# Designing a minibinder against a YqcC family protein

The target is a YqcC family protein from Paraglaciecola, or possibly one domain of it. Its binding site combines two helical stretches with neighbouring loops, and the binder is a helical miniprotein of 82 residues.

Target sequence: MPRSYSEVEIQLEKLTENLQNTGLWSDKQPSQEAMASVVPFAVDTMPLENWLQFIFIPNMRELIKNKLPLPSKLKILPIAELSFVHVANKQFLLTNIRNIDELFDGELDE

Starting binder sequence: NAIYKFLGLPDSGEEAIIALLIVIIKLGLENDLSPEEVKEIFQDFLESDTAKEIKRDYGFKDEKREEEIFKEHVELYRKLKQ

In silico complex, binder last:
């Protein structure tokens, strides 16, 4: 059993805390047009931390809440390393993102 | 895949690379480098020792060199059978 909903939820909570601790957590949601981006990570319309806060975390929690399938693969760390190049105190955040990616490294079992 | 789109994730290696390229272009502009200058930096990097080491580590083989070695072994075998 490679990953469980509870393991993913624990890491999403840590991600929320790490975004807050690095000063990347925002009080203002991106515009409706920005939120409708079809480009991966919404990199054309918002900074990566906004995608994490307003799209990735809530939508992962929705999948978990409704017991829907999670993605079979996940790889956020490369774009996070580039996007957060100027972020102070980012090591806990980047370690957390690596740990999230690693939850999805195996094939899903039934 | 609907789940990938629902999460805003890339659905292929090419899409993931394009997202990274978008960030790289923005970083270049923040540092007063045009996309054309960023392209030149990448092209110069491909000739670096680091890029060559990455190619070797991922198992890139010189197919032309392997063909030459194979031909030498075939020729040696023919000589031994004379």
């Amino acid at each position: 059993m490679p990953r469980s909903y509870s393991e993913v939820e624990i890491q999403l909570e840590k991600l929320t805390e790490n975004l807050q601790n690095t000063g990347l957590w925002s009080d203002k949601q991106p515009s409706q047009e920005a939120m409708a981006s079809v480009v991966p990570f919404a990199v054309d319309t918002m900074p990566l931390e906004n995608w994490l806060q307003f799209i990735f975390i809530p939508n992962m929690r929705e999948l978990i809440k409704n017991k829907l399938p999670l993605p079979s693969k996940l790889k956020i760390l490369p774009i996070a390393e580039l996007s957060f190049v100027h972020v102070a105190n980012k090591q806990f955040l980047l370690t957390n993102i690596r740990n999230i990616d690693e939850l999805f490294d195996g094939e899903l079992d039934e | 895949n609907a789940i990938y789109k629902f999460l805003g994730l890339p659905d292929s290696g090419e899409e993931a690379i394009i997202a990274l390229l978008i960030v790289i272009i923005k970083l270049g502009l923040e540092n007063d480098l045009s996309p054309e200058e960023v392209k030149e930096i990448f092209q110069d990097f491909l000739e670096s020792d680091t890029a060559k080491e990455i190619k070797r580590d991922y198992g890139f083989k010189d197919e032309k060199r392997e063909e030459e070695i194979f031909k030498e072994h075939v020729e040696l075998y023919r000589k031994l059978k004379q």

All structures and changes in binding described here are predicted; none has been measured. Each trial edits the baseline, the best design so far, and is compared with it.

## Helix 2 and the target's F41–V43 loop

What happens with A19D, in the binder's helix 2? It is predicted to be severely damaging. The alanine packs against target F41, whereas the aspartate variant cannot be placed on the target with confidence. A charge beside this nonpolar patch probably loses water without finding a partner.

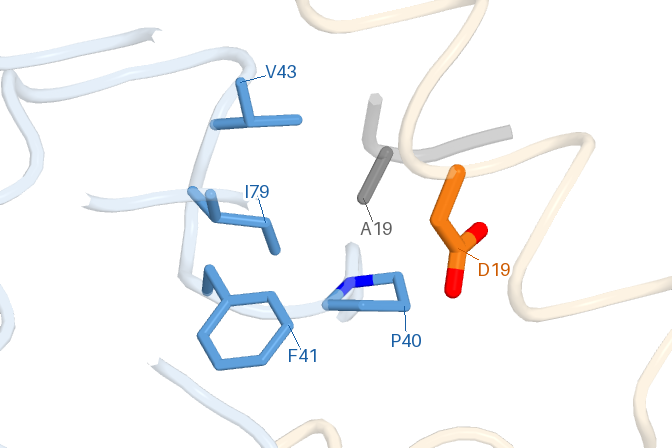
Binder edit A19D with target P40, F41, V43 and I79, showing the old side chain in gray, the new one in orange and the target in blue. Only one of the repeated predictions is pictured each time, with dashes for its possible hydrogen bonds; the text counts only contacts that most of the models share.

How does K26R, further along that helix, fare? It is predicted to be neutral, so the baseline stays. Lysine and arginine are both long, positive hydrogen-bond donors, and each reaches the backbone of target V43.

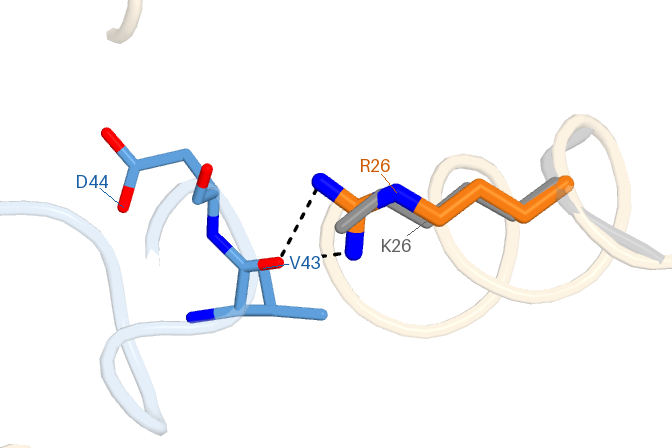
Binder edit K26R with target V43 and D44.

## Helix 1 and helix 3

What does F6Q do in helix 1? It is predicted to diminish binding. The backbone hydrogen bond to target N59 survives, but glutamine loses the ring's packing against target N59, E62 and L63. Nearby, binder I3 trades target P69 for L63, and binder Y4 loses its packing on target P71. The broad aromatic surface seems to help seat this helix.

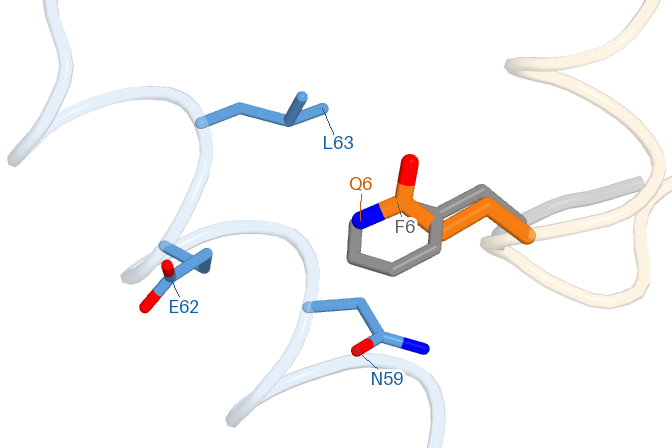
Binder edit F6Q with target N59, E62 and L63.

And L46K, in helix 3? It ranks higher and becomes the baseline. Neither side chain has a lasting contact with the target. Elsewhere, binder T50 now packs on target P78, and binder D57 forms a salt bridge with target K75. The benefit appears indirect, perhaps through a shift in how helix 4 lies against the target.

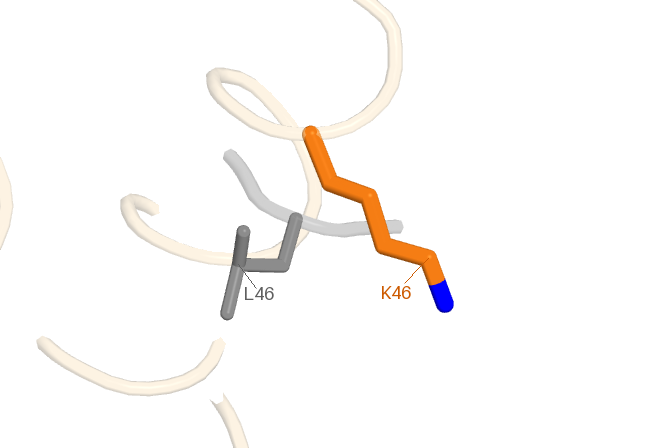
Binder edit L46K, with the old binder laid onto the new pose and no target residue near enough to draw.

## Around target L82 and the loop after helix 1

What comes of making I24Y and L27K together in helix 2? The pair is predicted to be tolerated, without gain, and is not kept. Tyrosine rests on target L82 as isoleucine does. Lysine also retains L82, while exchanging the leucine's contact with target V85 for S83. Both new side chains have nonpolar portions that may preserve the packing.

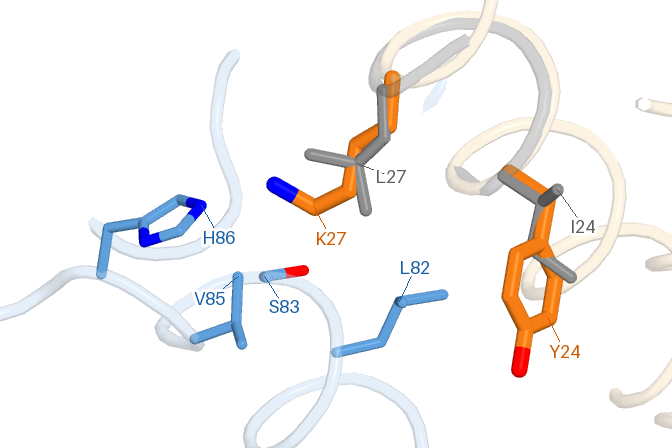
Binder edits I24Y and L27K with target L82, S83, V85 and H86.

What about G8L, in the loop after helix 1, combined with L27M? Together they are predicted to destabilize the complex. Leucine keeps the glycine's backbone hydrogen bond to target F41 and adds packing on target S37, V38, P40, A42 and W51. However, methionine holds target L82 but loses V85, and binder F6 loses target E62 and L63. Bulk at position 8 may displace helix 1, though neither edit can be blamed alone.

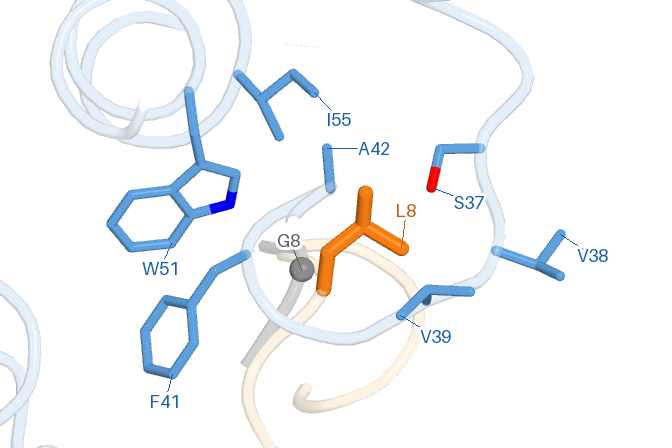
Binder edit G8L with target residues including S37, V38, F41, A42 and W51.

## The supporting helices and the end of helix 2

Does H73M, in helix 5, change anything? It is predicted to be neutral and is left behind. Neither histidine nor methionine engages the target consistently, which fits the unchanged ranking.

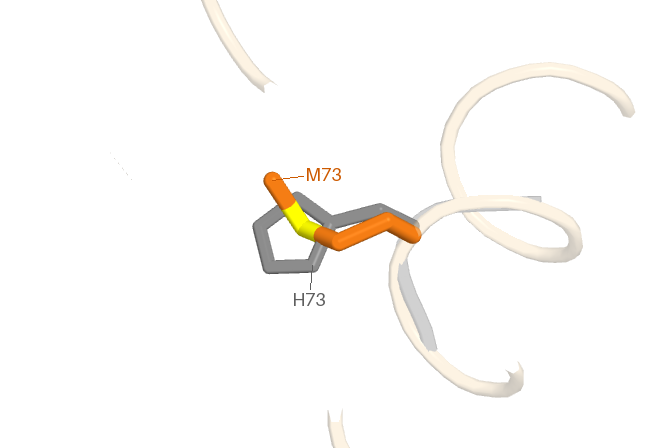
Binder edit H73M, with no target residue near enough to draw.

What does I41A do in the binder's helix 3? It ranks level with the baseline, which stays. The position has no persistent target contact before or after, and the binder apparently accommodates the smaller side chain.

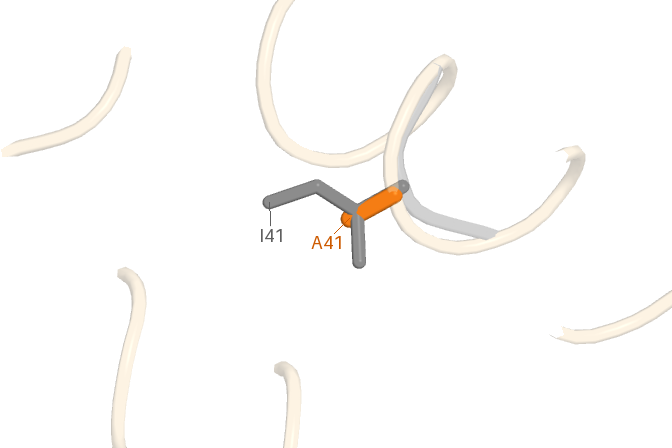
Binder edit I41A, with no target residue near enough to draw.

How does K26G compare, back in helix 2? It is predicted to be tolerated but is not adopted. Glycine gives up the hydrogen bond to the backbone of target V43 and makes no lasting contact instead. Since lysine, arginine and glycine rank alike, that bond probably contributes little.

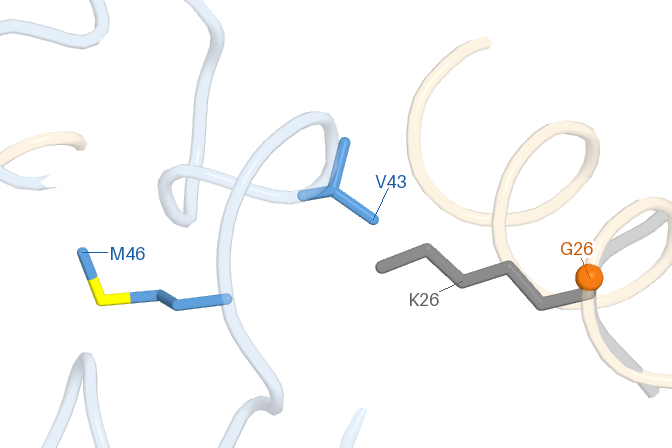
Binder edit K26G with target V43 and M46.

## Helix 1 and helix 5

What follows from L7N, in helix 1? It is predicted to be strongly deleterious. Leucine packs against target N59, M60, L63 and P71, and its backbone hydrogen-bonds to target W51. Asparagine only grazes target W51 and I55. Binder F6 takes up contacts with target F56, M60 and P71, while binder I3 and Y4 both lose P71. This suggests that a largely hydrophobic pocket needs the leucine, and that the helix shifts without it.

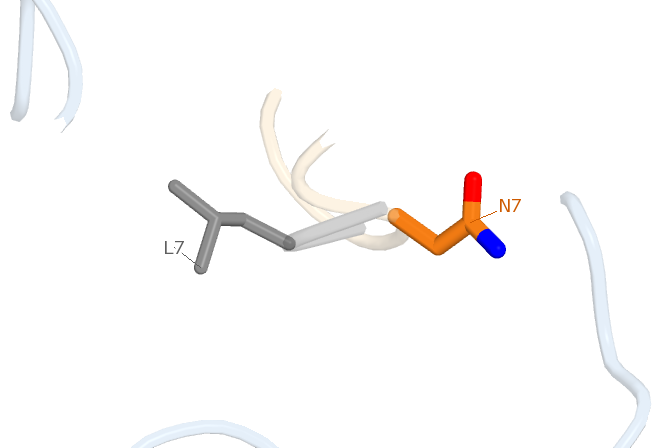
Binder edit L7N, with the old binder laid onto the new pose and no target residue near enough to draw.

And the charge reversal E63K, in helix 5? It ranks far lower. Neither residue holds a contact with the target, and the only gain is a hydrogen bond from binder K26 to the backbone of target M46. These contacts do not explain the drop.

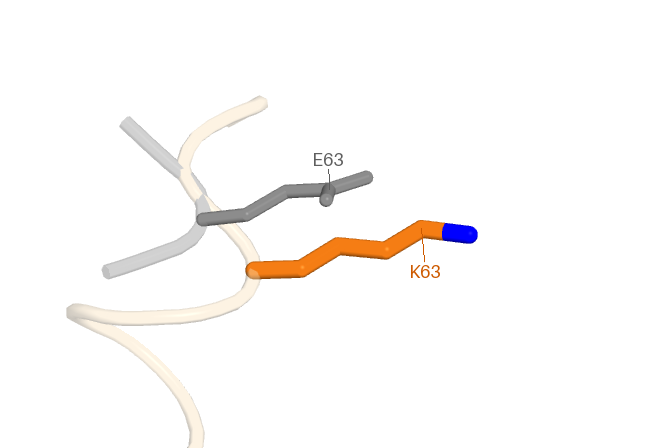
Binder edit E63K, with no target residue near enough to draw.

## The target's P40–F41 and K75–I79 surfaces

How do L20Y in helix 2 and V74E in helix 5 fare together? They are predicted to be advantageous, and both join the baseline. Tyrosine keeps the leucine's packing on target P78 and I79 and adds a hydrogen bond to the I79 backbone. Binder position 74 has no regular target contact either way.

Binder V23 also gains target V43 and S83, and binder K26 reaches the target's M46 backbone, while binder A19 loses target F41 and binder D57 loses its salt bridge. A ring with a polar tip plausibly suits this surface, but the two edits' contributions cannot be separated.

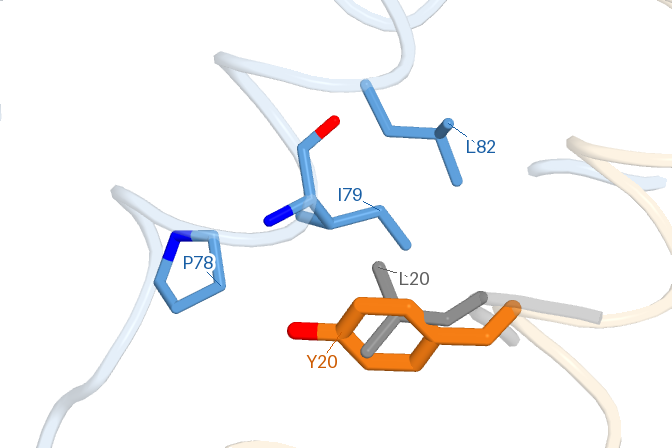
Binder edit L20Y with target P78, I79 and L82.

What is the effect of P10V, in the loop after helix 1? It is predicted to diminish binding sharply. Valine packs on target P40 and F41 just as proline does, although binder Y20 loses its hydrogen bond to target I79. The local contacts leave the size of the loss unexplained; proline's rigid ring may hold the loop in shape.

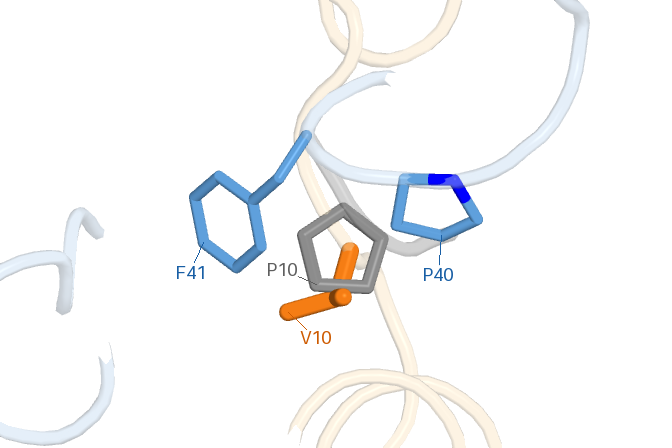
Binder edit P10V with target P40 and F41.

What happens when A19K and N31W are combined in helix 2? The pair is predicted to be highly damaging. In the baseline, binder A19 packs on target P40 and binder N31 hydrogen-bonds to target H86; after the edits, no reliable binding arrangement emerges. A large, charged residue at 19 would echo the trouble with aspartate, but the tryptophan may also contribute.

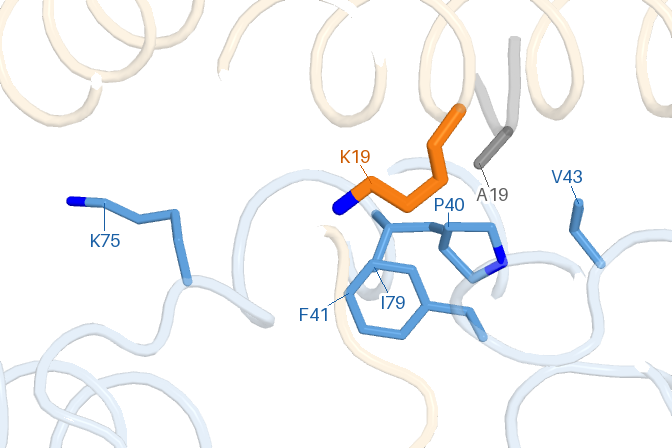
Binder edit A19K with target P40, F41, V43, K75 and I79.

What does A16F do, earlier in helix 2? It is predicted to boost binding and is carried forward. Alanine only brushes target P40, while phenylalanine packs against target F41, K75 and I79, apparently filling the space between the two surfaces.

Binder Y4 and Y58 gain hydrogen bonds to the backbones of target S72 and K75, respectively, and binder I3 loses target P69. Binder Y20 gains packing on target L82 but loses its bond to I79, so that bond seems dispensable.

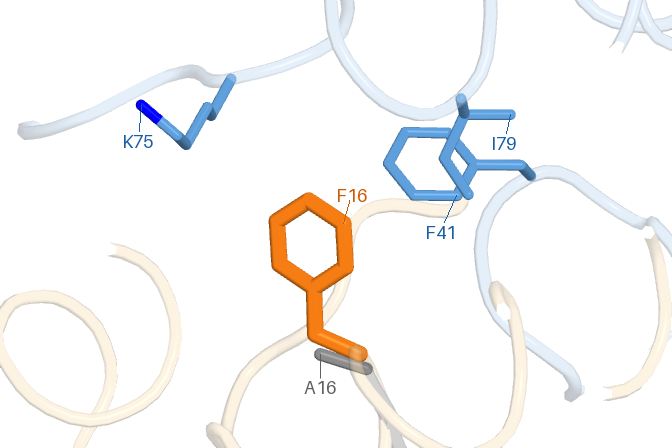
Binder edit A16F with target F41, K75 and I79.

How does E53N, in helix 4, rank? It is predicted to be neutral, and the glutamate stays. Asparagine loses the salt bridge to target K75 and forms no lasting replacement. Water may compete for these charges, leaving the pair with little net value.

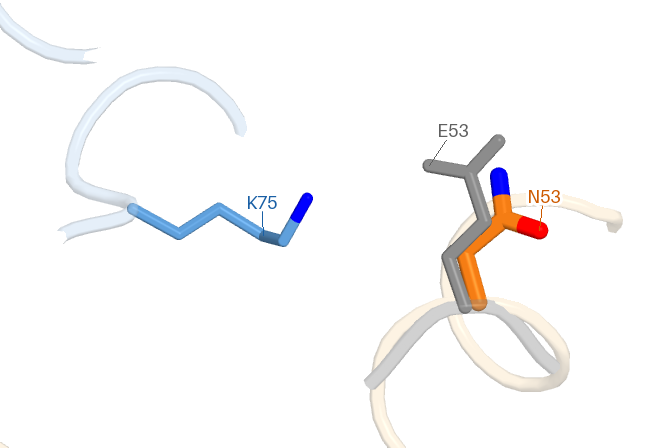
Binder edit E53N with target K75.

What about A19N, in helix 2? It ranks lower, so the alanine remains. Alanine lightly touches target P40, F41, V43 and I79. Asparagine packs on P40 and V43, but binder V23 loses target V43 and binder K26 loses its bond to target M46. All the variants at 19 are consistent with a tight, nonpolar spot that disfavors larger polar groups.

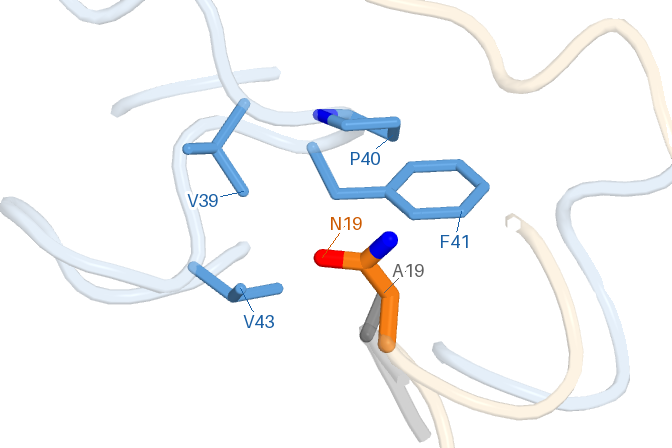
Binder edit A19N with target V39, P40, F41 and V43.

## What this target wants from a binder

The best design carries A16F, L20Y, L46K and V74E. It ranks far higher than the start, and its interface is predicted with confidence.

Final binder sequence: NAIYKFLGLPDSGEEFIIAYLIVIIKLGLENDLSPEEVKEIFQDFKESDTAKEIKRDYGFKDEKREEEIFKEHEELYRKLKQ

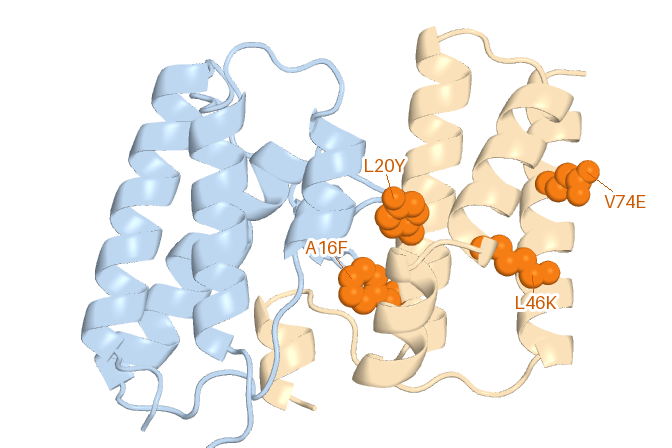
The whole final complex, with the target in pale blue, the binder in pale orange and side chains that differ from the start as orange spheres.

The predictions favor two mainly hydrophobic contact regions. In the binder's helix 1, aromatic F6 and aliphatic L7 cover the target surface around N59, M60, L63 and P71, supported by binder I3 and Y4. In helix 2, aromatic F16 spans target F41, K75 and I79, while binder Y20 and V23 pack on target I79 and L82. Binder position 19 fares best as a small alanine, and the connecting loop with proline at 10 and, less certainly, glycine at 8.

The side-chain hydrogen bond from binder K26 and the salt bridge from binder E53 appear optional. Away from direct contact, the predictions favor lysine over leucine at binder position 46 and glutamate over lysine at 63. They argue against polar replacements at binder positions 6 and 7, larger polar or charged residues at 19, and judging an edit only by the contacts it adds.